# Mutating a nanobody against dihydropteroate synthase

Target, dihydropteroate synthase from Enterobacteriaceae: IQGKGIVNSISMKEGVDAFIHHAKLLRRYGAAVVVMAFDEQGQADTRARKIEICRRAYKILTGEVGFPAEDIIFDLNIFAVATGIE

Starting nanobody, numbered sequentially like the target: QVQLVESGGGLVQTGGSLRLSCAASGRSFGDLFFGWFRQAPGKEREFVSSINEVIDSSFYANSVKGRFTISRDNAKNTVYLQMNSLKAEDTAVYYCAAAFLFRVRSVKADEYDYWGQGTQVTVSS

Predicted structure:
């Protein structure tokens, strides 16, 4: 058995029900998780949207899922719109 | 890729106030999470404060709680540490630190990827 793994990543891109399902599986495995700023409408395009999406995900994870807060990692980093920017 | 520059340090009397600034340059200020650390002579670097906008929370070492306030101004790409009611024990070099991946509370120095050069704060009687 290896130490606690970090799953990078989960998001609400495929809807809240799928998000909750995946998070409950990860919780049962004892994994930490990186949450990305995607919701049902896609990747966030502003910092305000990134915060809103991650905050909503955090509330779902710590509330309905019961995910340990200390195992939640936020990643607000934006992929470049075009891969050549990087 | 990310450069952090602290300023605002100096000499101040016990009971006084200072505001430290951390200017961040490079892309991605809005995607970064920030904290402050300090290091007194002969001591290890210690956590002072961090700010997590996702959960709308700021965290403080017990020794500064109630006296220091961390904040960020995204329009100016700057993070602040307001230090009030300063004590001799607050004398240290203060460091701004940043990371892209951020736990709910990031109080350990090894959780931060980028560091400023530090600014000296000296509190005298």
């Amino acid at each position: 058995i290896q130490g606690k793994g970090i799953v990078n990543s989960i998001s609400m891109k495929e809807g809240v029900d799928a998000f909750i399902h995946h998070a409950k599986l990860l919780r049962r495995y004892g994994a930490a998780v990186v949450v990305m700023a995607f919701d049902e409408q896609g990747q966030a395009d502003t910092r305000a949207r990134k915060i809103e999406i991650c905050r909503r995900a955090y509330k779902i994870l710590t509330g309905e899922v019961g995910f340990p807060a200390e195992d939640i990692i936020f990643d607000l980093n934006i992929f470049a719109v075009a891969t050549g920017i990087e | 890729q990310v450069q952090l520059v602290e300023s605002g340090g100096g000499l101040v009397q016990t009971g006084g106030s200072l505001r430290l600034s951390c200017a961040a340059s490079g892309r991605s200020f809005g995607d970064l999470f920030f904290g402050w650390f300090r290091q007194a002579p002969g001591k290890e670097r210690e956590f002072v404060s961090s700010i997590n906008e996702v959960i709308d929370s700021s965290f403080y070492a017990n020794s500064v709680k109630g006296r220091f306030t961390i904040s960020r101004d995204n329009a100016k790409n700057t993070v602040y540490l307001q230090m009030n009611s300063l004590k001799a024990e607050d004398t240290a070099v203060y460091y701004c630190a940043a990371a892209f991946l951020f736990r709910v509370r990031s109080v350990k120095a090894d959780e931060y990827d980028y560091w400023g050069q530090g600014t000296q704060v000296t509190v005298s009687s």

All structures and binding changes described here are a computational model's predictions, not laboratory observations.

## The three binding loops

The first step is I55→P in the binder's CDR2, and the predicted takeaway is that binding deteriorates sharply. Isoleucine packs against Y58 on a target helix and F74 on a target strand, whereas the proline variant finds no reliable placement. Proline probably fills that space poorly and may distort the loop.

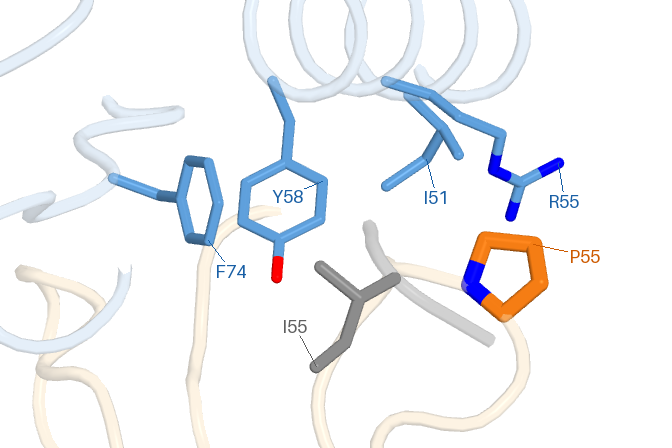
I55→P overlaid on the earlier pose near target Y58 and F74, with the old side chain gray, the new one orange and target residues blue. These views use one predicted model apiece and draw its polar contacts as dashes; the discussion ignores those that don't recur across predictions.

Next come G30→V and F33→L in CDR1, with R103→M in CDR3. The model suggests that together they loosen binding greatly. Originally, G30's backbone hydrogen-bonds to target R47, F33 rests on target F74 and L76, and R103 lies against target I73. The variant's position is too uncertain to reveal which change matters.

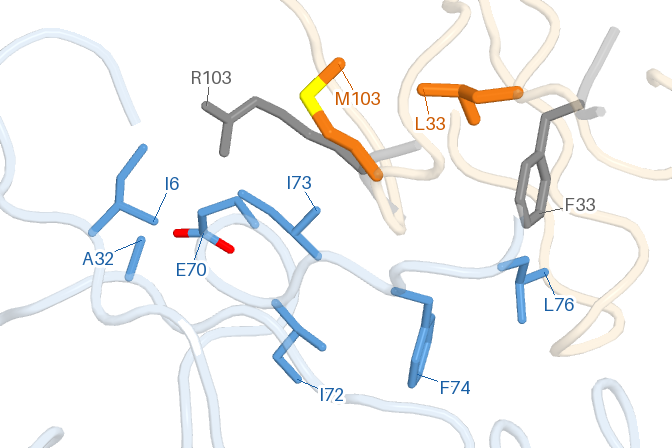
R103→M and F33→L near target I73, F74 and L76.

Predicted affinity for the variant with S28→H in CDR1 and D56→Q in CDR2 stays about the same. Histidine, like serine, only grazes target N77, and also brushes A80. Glutamine lies more fully against target R55 than aspartate does. These modest contacts apparently add little, and neither mutation is kept.

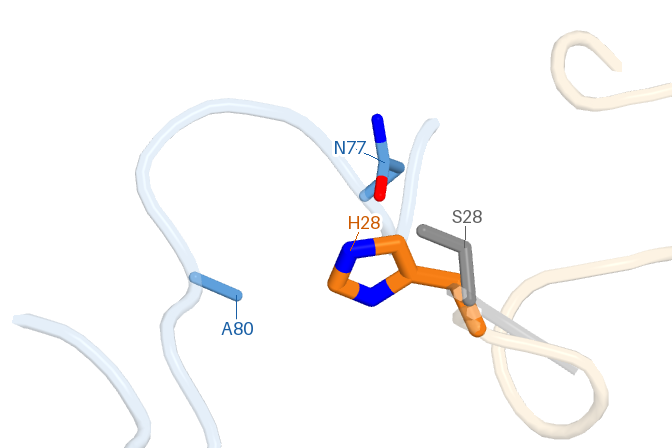
S28→H beside target N77 and A80.

Pairing D31→S in CDR1 with F100→L in CDR3 has a roughly neutral influence on predicted binding. Serine gives up a salt bridge to target K50 but makes hydrogen bonds with target L76 and N77, while leucine loses phenylalanine's packing on N77. Gains and losses may cancel, and the starting design stays.

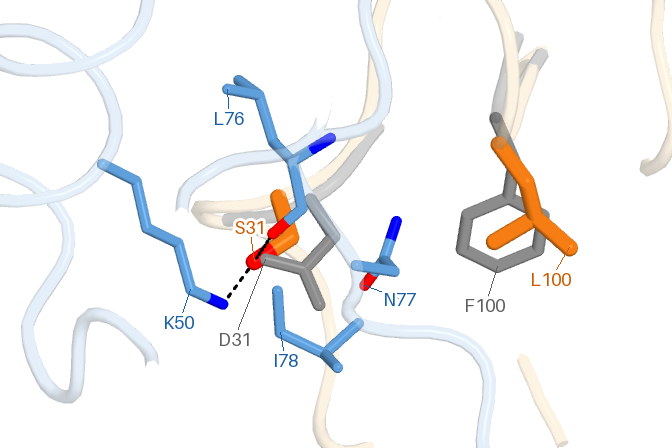
D31→S and F100→L near target K50, L76 and N77.

Introduced together, F33→M and L101→I produce a predicted loss in binding. In CDR3, isoleucine preserves leucine's contact with target D75. Methionine, however, keeps no stable hold on target F74 and L76, which binder F102 now packs against. The missing ring is a plausible cause, though it is not tested alone.

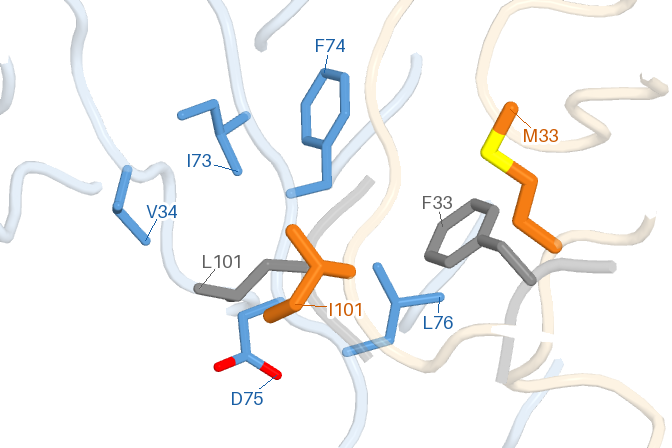
L101→I and F33→M near target F74, D75 and L76.

## CDR2 and its neighbors at the target helix

For N52→D, E53→D and V54→I, the predicted takeaway is that binding deteriorates. Position 53 retains its salt bridge to target R47, and position 54 still packs on target C54, R55 and F74. But position 52 loses its faint touch on F74, and binder F33 and I55 come off that ring. Even conservative changes may disturb their neighbors' fit.

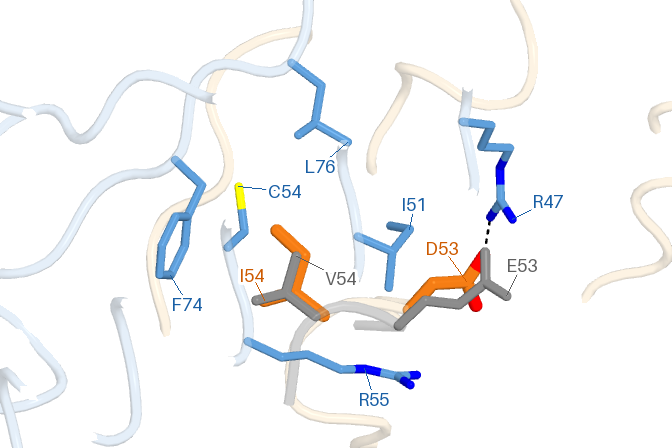
V54→I and E53→D near target R47, C54, R55 and F74.

The model suggests that N52→Y with V54→L, versus the best design so far, loosens binding severely. No dependable arrangement emerges. Both original residues sit by target F74 and both replacements are larger, so crowding is a reasonable guess.

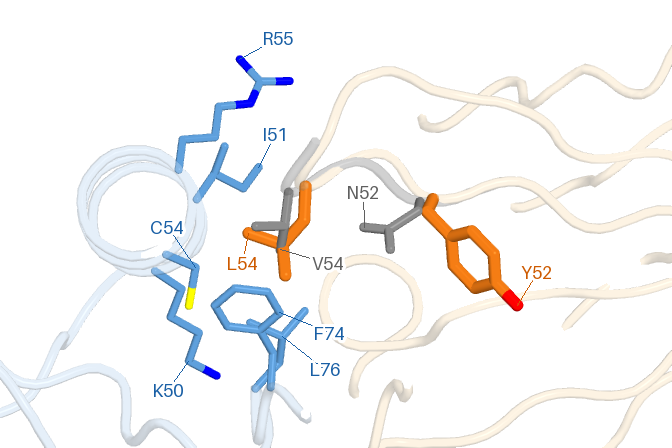
V54→L and N52→Y near target C54, R55 and F74.

Predicted affinity for the D31→Y, E53→G and V54→A variant falls steeply, leaving no trustworthy structure. These mutations remove the acids that pair with target K50 and R47 and shrink the valine lying against the target helix. Losing charge pairing and nonpolar bulk together may be too much.

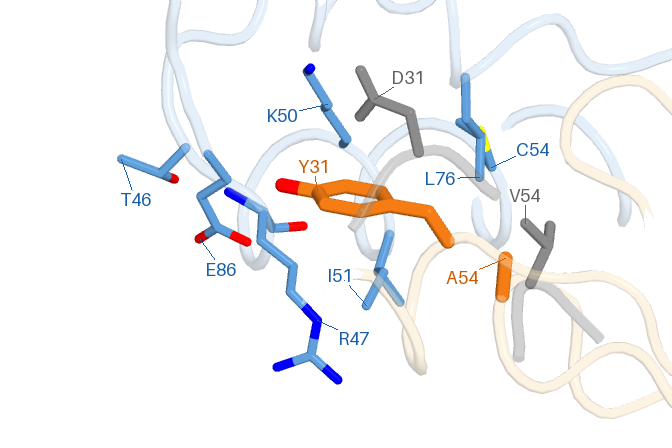
D31→Y and V54→A near target R47, K50 and C54.

Combining G30→R, I55→D and L101→F strongly disfavors binding in the model, which cannot place this variant with confidence. Arginine brings positive charge near target R47, aspartate puts a charge where isoleucine meets target Y58 and F74, and phenylalanine adds bulk by target D75. Any of these could contribute.

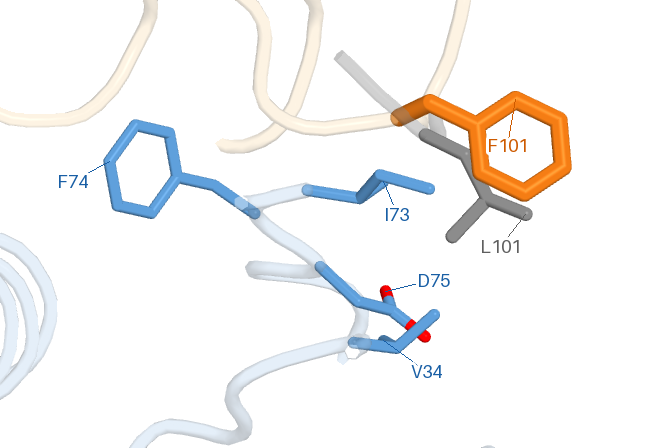
L101→F overlaid on the earlier pose near target I73, F74 and D75.

## Around target R47 and R55

Introduced into the best design so far, F29→V, D31→S and F100→V produce a predicted gain in binding, and all are carried forward. Position 29 has no lasting target contact before or after. Serine replaces the salt bridge to target K50 with a hydrogen bond and also bonds to the target's L76 backbone. V100 loses the packing on target N77 and only skims nearby residues.

Meanwhile, binder L32 gains a backbone hydrogen bond to target R47, and framework R72 packs against the same residue. CDR1 may be settling differently, but no single mutation can take the credit.

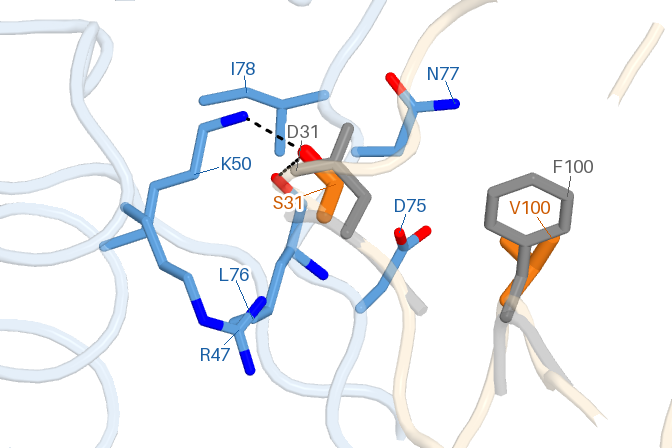
D31→S and F100→V near target R47, K50, L76 and N77.

With D56→E, the takeaway is that predicted binding holds steady. The longer acid reaches target R55, turning a glancing contact into packing and a salt bridge. Such bridges can be worth little when they compete with water, which may apply here. The mutation is set aside.

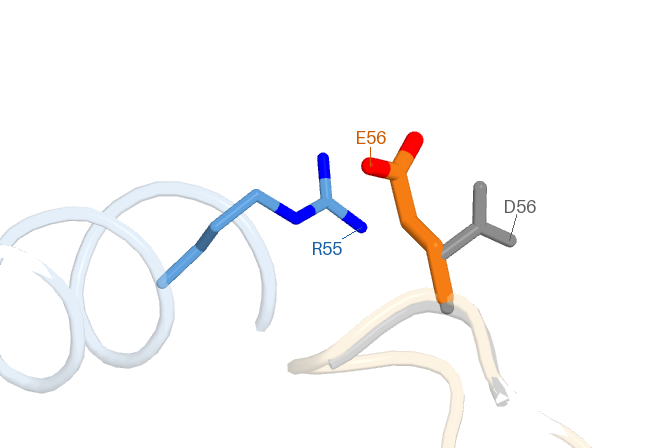
D56→E beside target R55.

The modeled complex suggests that L32→A in CDR1 tightens binding, and it becomes the best design so far. Alanine packs on target I51, and the backbone hydrogen bond to target R47 passes from binder position 32 to S31. S31 releases target K50 and L76, while binder F102 gains packing on target F74 and L76. The smaller side chain probably lets CDR1 nestle against the helix.

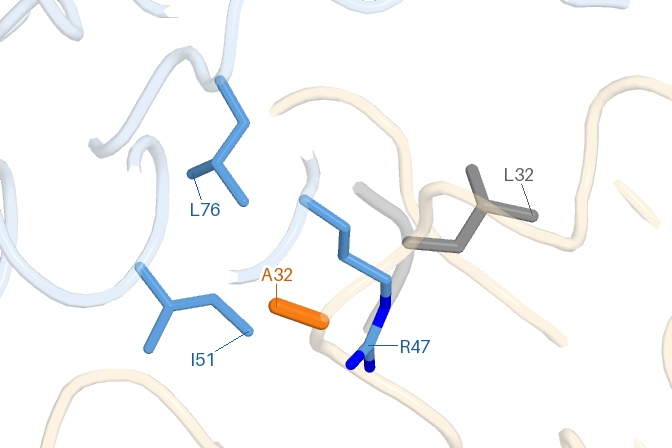
L32→A near target R47, I51 and L76, with the old binder overlaid on the new pose.

## The surface around target F74

Predicted affinity for the V54→I and V104→Y variant goes down. Isoleucine keeps most of valine's contacts but loses target L76, and tyrosine in CDR3 trades target Y58 for E70. Binder S31 returns from target R47 to K50 and L76, A32 leaves target I51, and I55 leaves target F74. The added bulk seems to undo the previous fit.

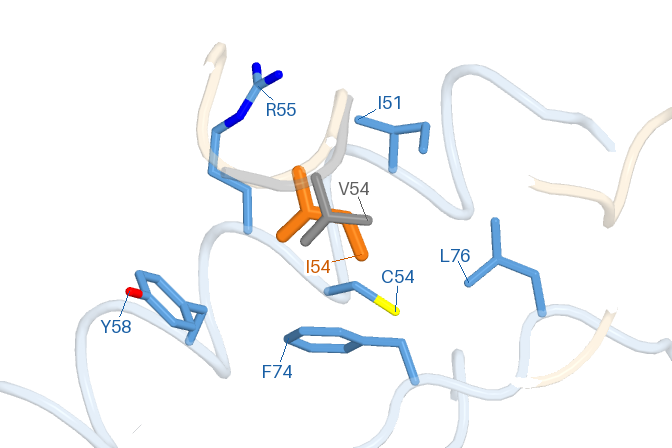
V54→I near target C54, R55, F74 and L76.

N52→F within CDR2 strongly disfavors predicted binding. Phenylalanine does pack on target F74, which asparagine only brushes, but binder I55 loses that ring. Binder S31 and A32 also lose their hold on target R47 and I51. The new contact appears to displace more valuable ones.

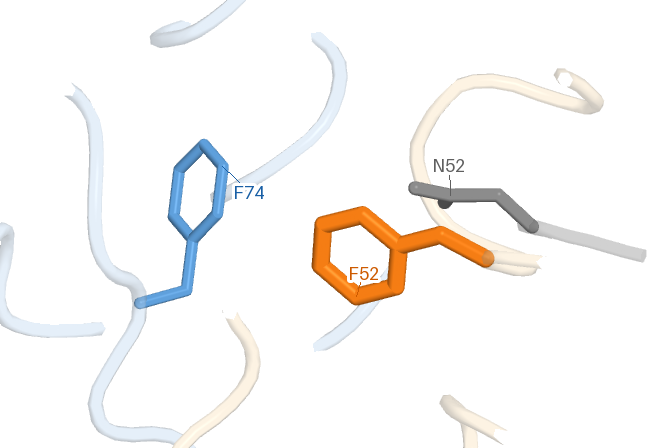
N52→F beside target F74.

Introduced together, V54→K and L101→I produce a large predicted loss in binding, with no reliable complex. Leucine had been resting on target I73 and D75, and isoleucine is a mild substitute. Lysine is the likelier problem, since it puts positive charge in valine's largely nonpolar site next to target R55.

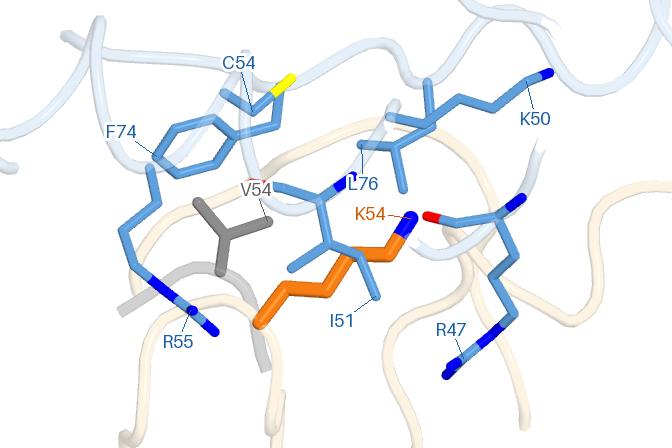
V54→K overlaid on the earlier pose near target C54, R55, F74 and L76.

## CDR3 and the target's D75 to F79 stretch

For S31→N, I55→V and V100→L, the predicted takeaway is weaker binding. Valine at 55 still meets target Y58 and F74. Asparagine, though, turns from target R47 to L76 and N77, and binder A32 loses target I51. Leucine gives up the packing that V100 by now makes on target F79. Either the CDR1 or the CDR3 losses could explain the decline.

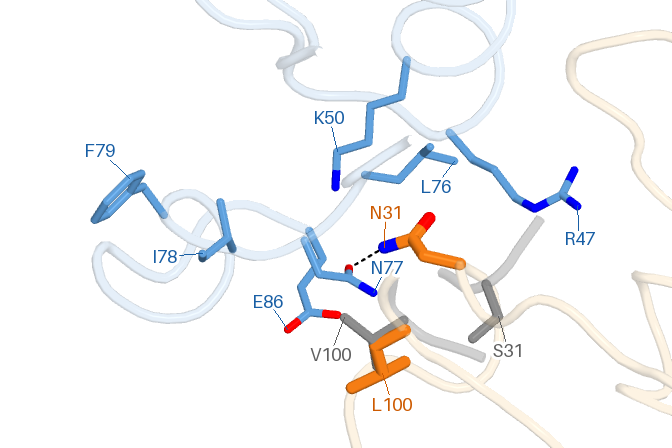
S31→N and V100→L near target R47, L76, N77 and F79.

The modeled complex suggests that D56→E with A99→P tightens binding, and both are kept. Glutamate again forms its salt bridge with target R55. Proline lightly touches target F79, where alanine has no steady contact, and may stiffen CDR3. D56→E alone was neutral in an earlier design, which hints at a role for proline, but A99→P is never tested separately.

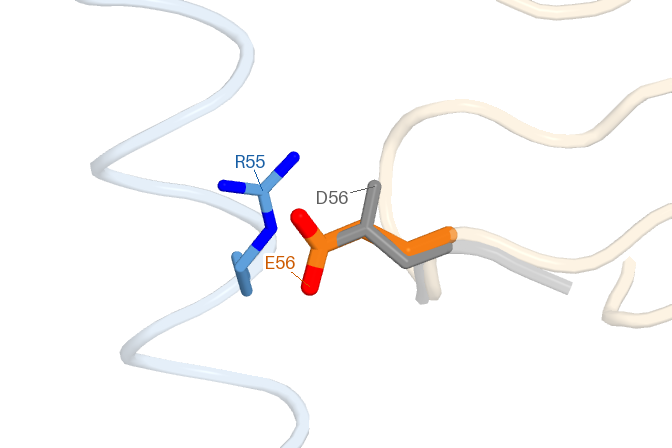
D56→E alongside target R55.

Predicted affinity for the L101→D variant drops sharply, so it is discarded. Leucine packs on target I73 and D75, whereas aspartate loses I73 and sets its negative charge beside that of D75. The binder shifts, and its V100 and Y114 come away from target F79. Charge repulsion is the likely cause.

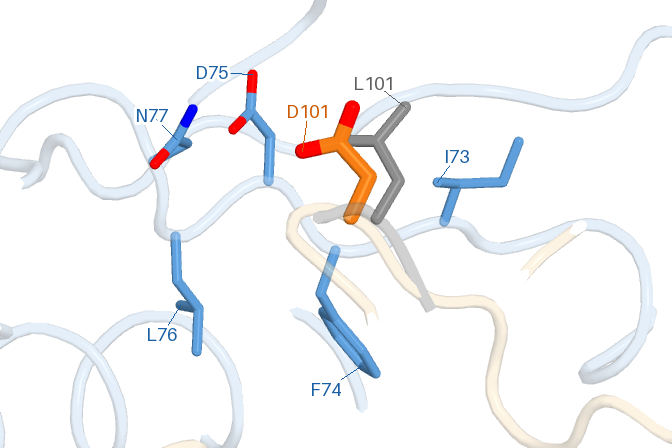
L101→D near target I73 and D75.

## What the target wants

The best design overall carries F29→V, D31→S, L32→A, D56→E, A99→P and F100→V. It has a confidently modeled interface and is predicted to bind far better than the starting nanobody.

Final sequence: QVQLVESGGGLVQTGGSLRLSCAASGRSVGSAFFGWFRQAPGKEREFVSSINEVIESSFYANSVKGRFTISRDNAKNTVYLQMNSLKAEDTAVYYCAAPVLFRVRSVKADEYDYWGQGTQVTVSS

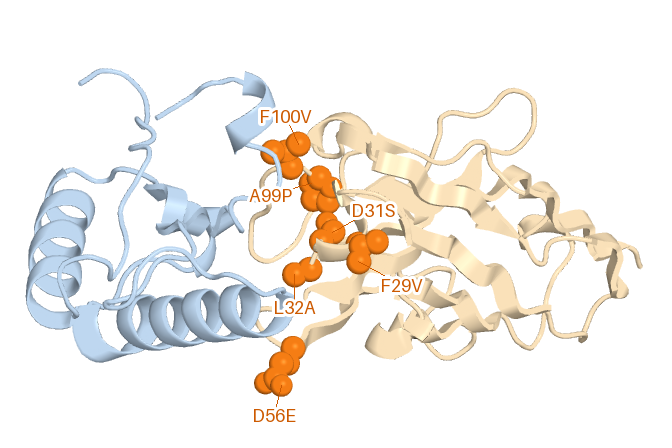
The final complex, with the target pale blue, the binder pale orange and side chains that differ from the start as orange spheres.

Along the target helix, the predictions favor a compact CDR1. Alanine at binder position 32 sits against target I51, while the backbones of V29 and S31 hydrogen-bond to target R47. In CDR2, acids complement the target's arginines: E53 pairs with R47 and E56 with R55, although the latter pairing shows no benefit alone.

Around target C54, Y58 and F74, the predictions favor moderately sized, branched nonpolar residues at binder positions 54, 55 and 104. In CDR3, F102 hydrogen-bonds backbone to backbone with target F74 and packs on F74 and L76, while L101 and R103 cover target I73. Binder V100, Y114, V2 and R27 gather around target F79.

The predictions argue against proline at binder position 55, an aromatic ring at 52 and negative charge at 101. Less certainly, because they only appear in combinations, they also disfavor replacing G30, F33 or V54. A new contact seems worthwhile here only if the binder keeps its hold on target R47, I51, F74 and F79.